# Shaping a minibinder against a transferase

The target is a transferase, or possibly one domain of it.

Target sequence: MITEPDWNGRSSNPNGIVNIGENTKIRELVIINKPTEHETYIGNNCYLMNRCFVGHDCRIGNNVQLNPGCSVAGFVTINDYSCIGMNASIHQHSKIGKCCLIGAGSFFKGETPSGITWGGVPAKPIKVNNIGIERSDLSNNEKELIIHNAKLFIDRFKTSSNI

The binder has 74 residues and meets the target mainly through two helices.

Starting design: GEDYFSEEFLKKVSKQKKKVFKEFVKEWLEELKGKNITYKEAMYEFHDYLKILRDDPQYVKDVIKKEYDKYKKQ

The site is mostly loops, supported by strand residues I31, N33 and F53. Binder helix 1 lies along target N87, S89, F107 and V121, while helix 2 faces D6, W7, H56 and H91. All structures and outcomes here are computed, and none is measured in an assay.

Each round alters the working design, the best so far, and is compared with it. Substitutions are always in the binder, and their contact partners are always target residues.

## Round 1: H to Q at position 47

H47, in helix 2, rests against W7 and H56. The substitution is predicted to improve binding and is kept. Q47 retains both contacts and adds a hydrogen bond to the W7 backbone, which its flexible amide probably reaches more easily than a ring can.

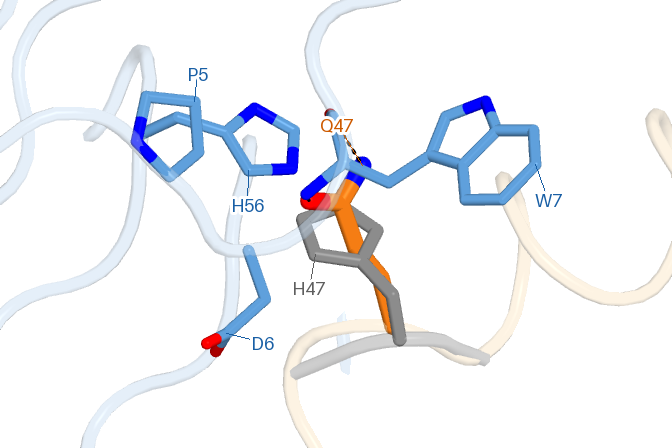
H to Q at position 47 beside target D6, W7 and H56, with the old side chain gray, the new one orange and target residues blue. Here and below, any dashes link polar atoms that lie close in one sampled model; the text counts only contacts that most of the models share.

## Round 2: Y to F at position 49

Y49, in helix 2, hydrogen-bonds to H91 and lies against H91 and F107. The variant ranks lower and is dropped. F49 preserves the packing but loses the hydrogen bond, suggesting that the hydroxyl matters. Binder K17 and E27 also lose contacts.

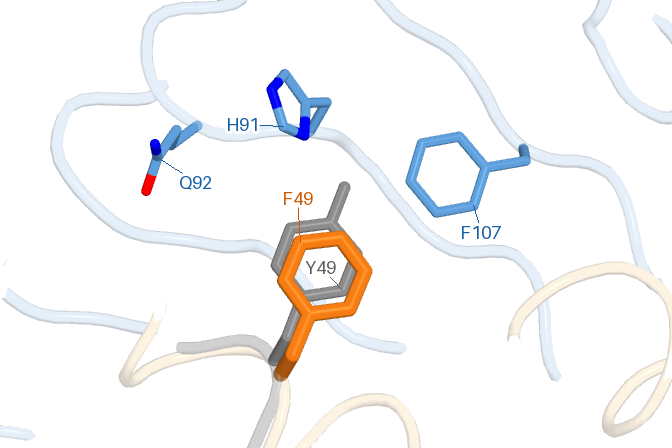
Y to F at position 49, near target H91, Q92 and F107.

## Round 3: L to V at position 10, V to K at position 13, K to Q at position 17

In helix 1, L10 touches N87 and V13 touches G105. K17 hydrogen-bonds to S89 and the N87 backbone and packs against S89 and F107. Together, the substitutions are predicted to impair binding severely, and none is kept.

V10 has no lasting contact, K13 still meets G105, and Q17 retains the S89 bond and F107 contact. Losing both links to N87 may be costly, but no single substitution can be blamed.

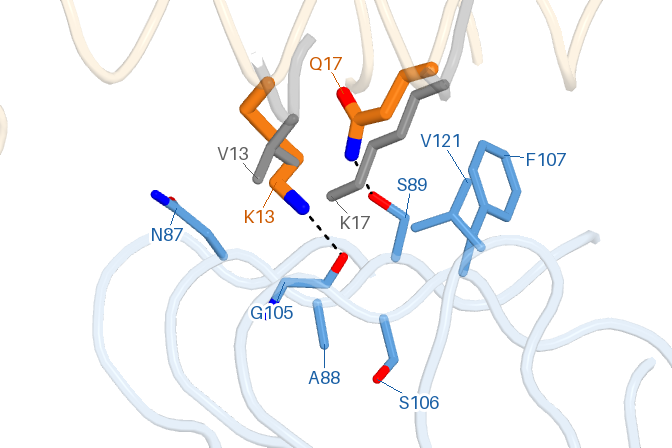
V to K at position 13 and K to Q at position 17, with target N87, S89, G105 and F107.

## Round 4: R to Y at position 54

R54, in the loop after helix 2, hydrogen-bonds to S71. This variant ranks far lower and is discarded. Y54 finds no stable partner. A rigid ring may suit this spot poorly compared with a long, charged chain, though one lost bond hardly explains so large a drop.

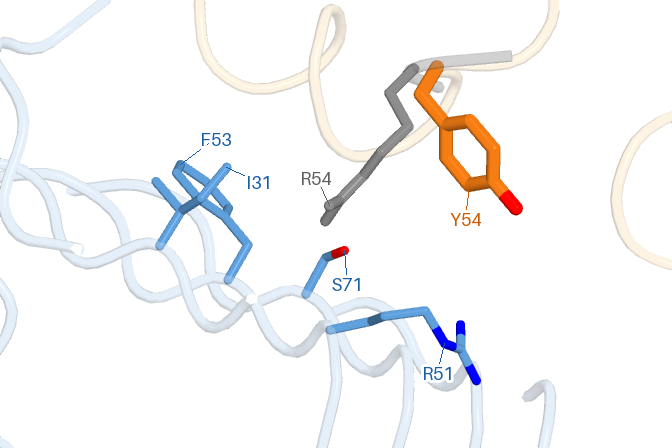
R to Y at position 54, among target I31, R51, F53 and S71.

## Round 5: L to F at position 50

L50, in helix 2, leans on D6. Predicted binding is essentially unchanged, so leucine stays. F50 only grazes D6, an acidic neighbor that probably offers little to a larger hydrophobic group.

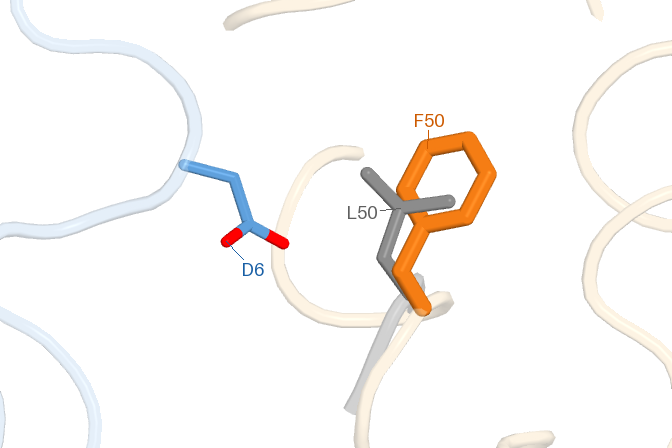
L to F at position 50, next to target D6.

## Round 6: F to Y at position 24

F24, in helix 1, sits against H91, F107 and K109. Tyrosine is predicted to stabilize the complex and joins the working design.

Y24 has the same partners, while binder E45 gains a hydrogen bond to Q92 and binder I52 reaches S89. A hydroxyl may suit this partly polar patch, but it forms no bond to the target that would explain the gain.

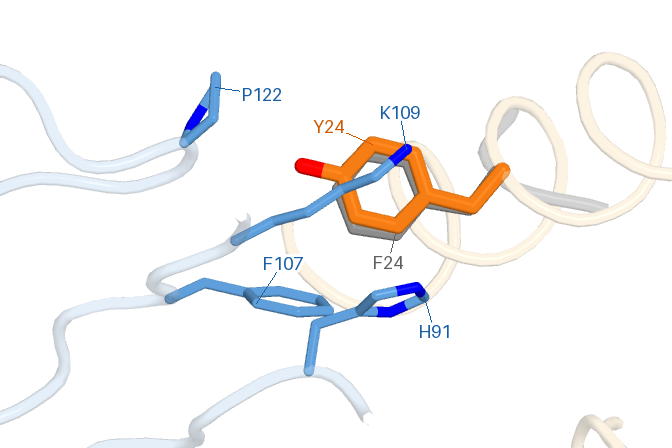
F to Y at position 24, with target H91, F107 and K109.

## Round 7: M to E at position 43

M43, in helix 2, touches W7. The ranking hardly moves, and methionine remains. E43 lets go of W7, but binder Y44 moves onto that ring, perhaps compensating.

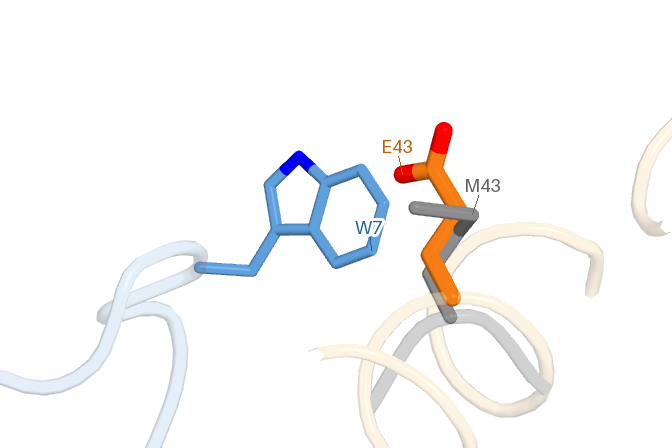
M to E at position 43, beside target W7.

## Round 8: K to L at position 17

K17 bonds to S89 and the N87 backbone and lies against F107. Leucine is predicted to impair binding sharply and is rejected. The variant cannot be placed reliably on the target, so its contacts are unknown. Lysine offers both a greasy stem and a hydrogen-bonding tip, and the missing tip is the likely problem.

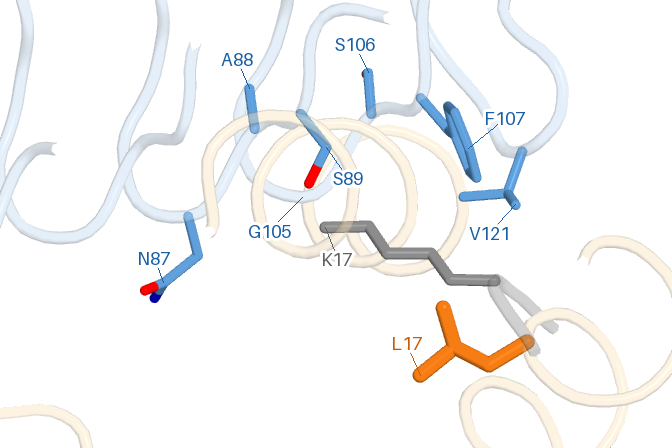
K to L at position 17, overlaid on the earlier design's pose, near target N87, S89 and F107.

## Round 9: Y to V at position 44, E to F at position 45

In helix 2, Y44 hydrogen-bonds to T36 and touches T36 and H56. E45 bonds to Q92 and H93, and its backbone also bonds to Q92. The pair is predicted to destabilize the complex greatly and is not kept.

V44 touches only W7, while F45 rests on Q92 and retains the backbone bond. Neither side chain can hydrogen-bond, a plausible handicap against these polar loops, although their effects cannot be separated.

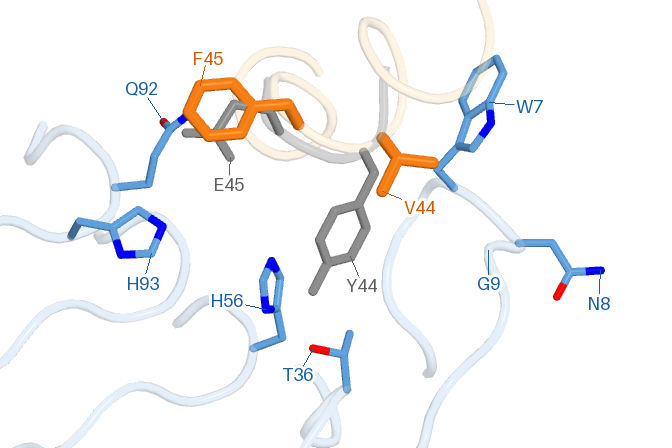
Y to V at position 44 and E to F at position 45, with target W7, T36, Q92 and H93.

## Round 10: Q to T at position 16, F to L at position 21

In helix 1, Q16 contacts V121 and F21 just brushes F107. The variant ranks lower, leaving the working design as it is. T16 still meets V121, L21 has no regular partner, and binder V13 slips off G105. The smaller side chains may seat the helix less well, but the contacts give no clear cause.

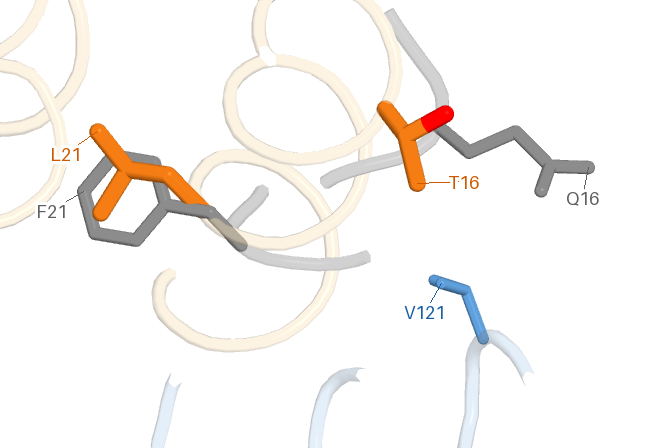
Q to T at position 16 and F to L at position 21, with target V121.

## Round 11: V to N at position 13, Q to R at position 16

V13 lies against G105, and Q16 against V121. These substitutions are predicted to improve binding, and both carry forward.

N13 stays on G105 and adds hydrogen bonds to its backbone and to N87, while R16 retains V121. Binder F5 and K17 gain contacts with N87 and V121, respectively. A short amide seems well matched to an accessible loop backbone, but the credit belongs to the pair.

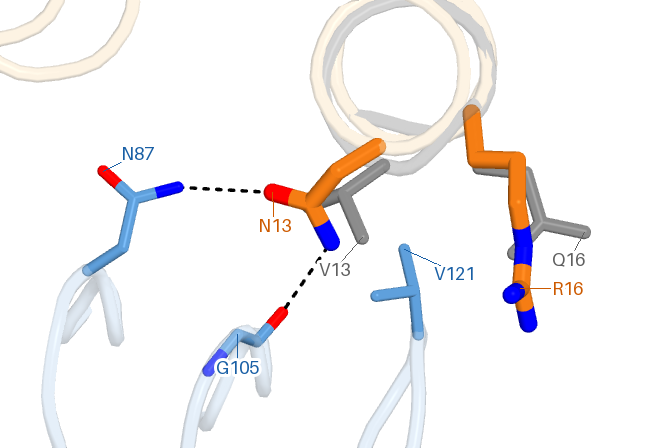
V to N at position 13 and Q to R at position 16, near target N87, G105 and V121.

## Round 12: K to L at position 17

K17 now touches V121 in addition to N87, S89 and F107. Leucine again ranks far lower and is discarded. As before, no trustworthy pose emerges, suggesting that the new bonds from N13 cannot replace those of lysine.

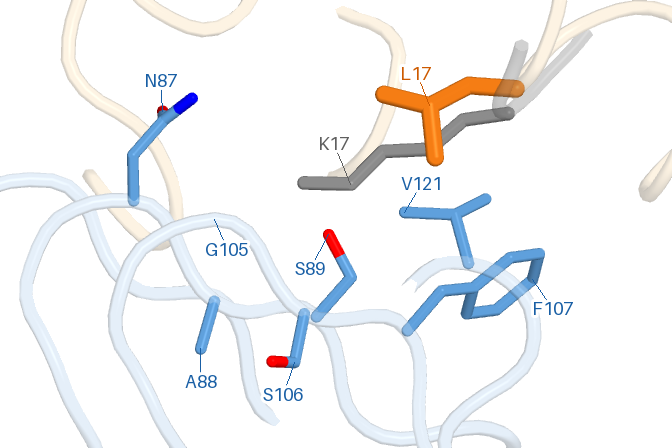
K to L at position 17, superimposed on the earlier design's pose, with target N87, S89, F107 and V121.

## Round 13: D to F at position 48

D48, in helix 2, nestles against target F53 and A73 and hydrogen-bonds to the G74 backbone. The substitution is predicted to destabilize the complex severely, so aspartate stays.

F48 touches the same hydrophobic pair but loses the bond, and binder F5, E45 and Q47 each lose a contact. Despite its greasy neighbors, this position appears to need a small hydrogen-bond acceptor.

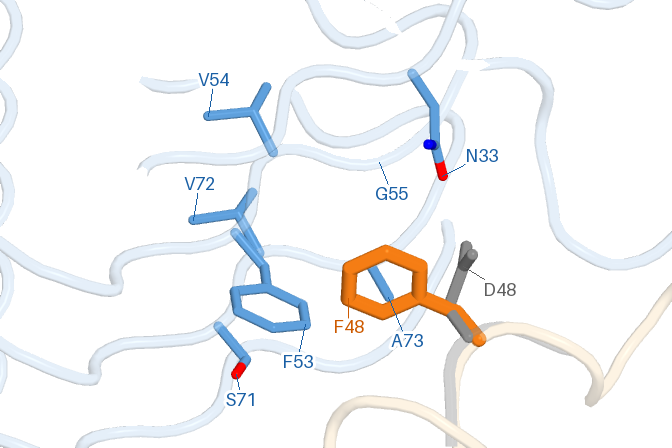
D to F at position 48, among target N33, F53, S71 and A73.

## Round 14: R to K at position 16, Y to I at position 49, R to L at position 54

R16 touches V121, Y49 bonds to H91 and packs against F107, and R54 bonds to S71 and the backbone of target R51. The combination ranks far lower and is dropped. Its placement is too uncertain to assign contacts. The result fits the earlier losses at positions 49 and 54 but isolates none of the substitutions.

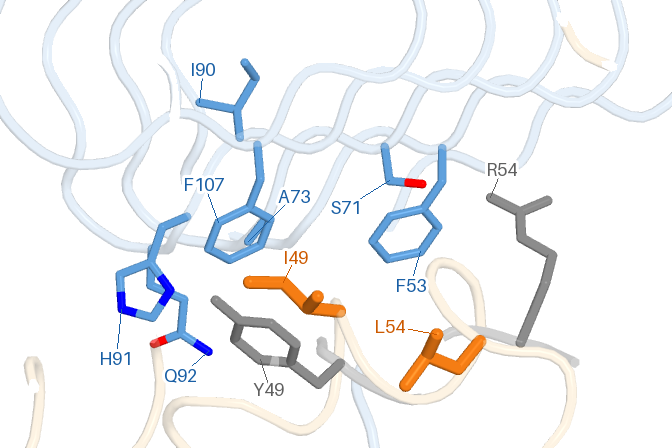
Y to I at position 49 and R to L at position 54, with target F53, S71, H91 and F107.

## Round 15: Q to P at position 47

Q47 hydrogen-bonds to the D6 and W7 backbones and touches W7 and H56. Proline is predicted to impair binding drastically and is rejected. No dependable pose is found. Proline cannot donate hydrogen bonds and probably also distorts helix 2.

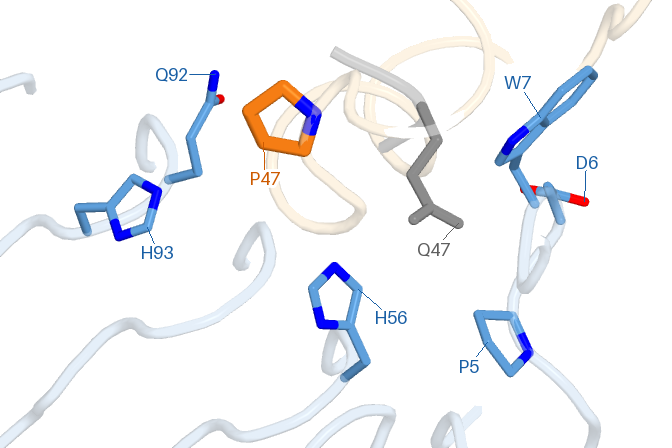
Q to P at position 47, laid over the earlier design's pose, near target D6, W7 and H56.

## Round 16: L to F at position 29, F to Y at position 46, L to F at position 53

Binder L29, in helix 1, and L53, in a loop, make no persistent target contact. F46, in helix 2, skims H91 and Q92. The variant ranks higher and becomes the working design.

Y46 settles against Q92, while both new phenylalanines stay off the target. Binder Y44 loses H56, and R54 loses its S71 bond, so that bond seems dispensable. Better packing at Q92 or within the binder could explain the gain, but no substitution is isolated.

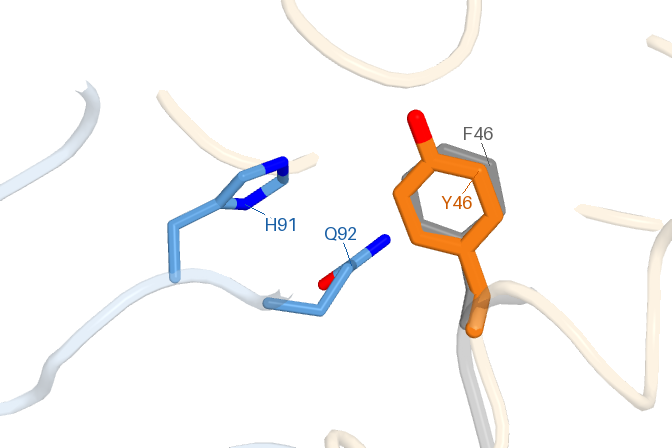
F to Y at position 46, beside target H91 and Q92.

## The resulting design

The best design overall comes from round 16. It ranks far higher than the start, and its interface is predicted with confidence. It carries N13, R16, Y24, F29, Y46, Q47 and F53.

Final design: GEDYFSEEFLKKNSKRKKKVFKEYVKEWFEELKGKNITYKEAMYEYQDYLKIFRDDPQYVKDVIKKEYDKYKKQ

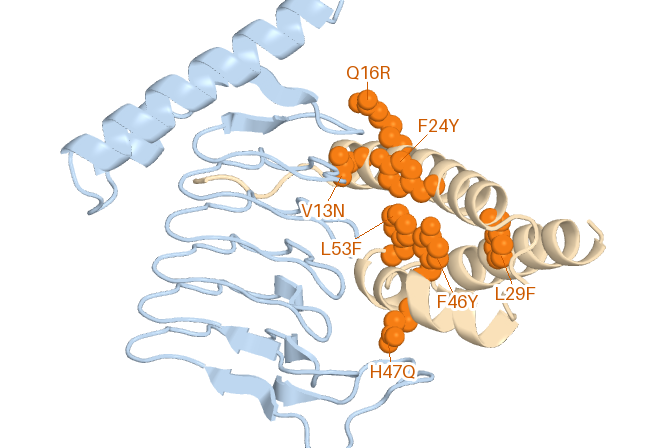
The whole final complex, with the target pale blue, the binder pale orange and side chains that differ from the start as orange spheres.

## What this target wants from a binder

The predictions favor side chains that both pack and hydrogen-bond. On helix 1, they favor lysine at position 17, reaching target N87 and S89, and tyrosine at position 24, over H91, F107 and K109. Binder N13 and R16 are favored as a pair.

On helix 2, they favor glutamine at position 47 for the target's D6 and W7 backbones, a small acceptor at position 48 for G74, and tyrosine at position 49 for H91. Binder Y44 and E45 are best kept together, and arginine is preferred at loop position 54. The aromatics at positions 29, 46 and 53 are supported only as a group, while positions 43 and 50 tolerate the substitutions tried.

The predictions argue against trading hydrogen-bonding side chains for purely hydrophobic ones, placing a bulky ring at position 48 or 54, and putting proline within helix 2.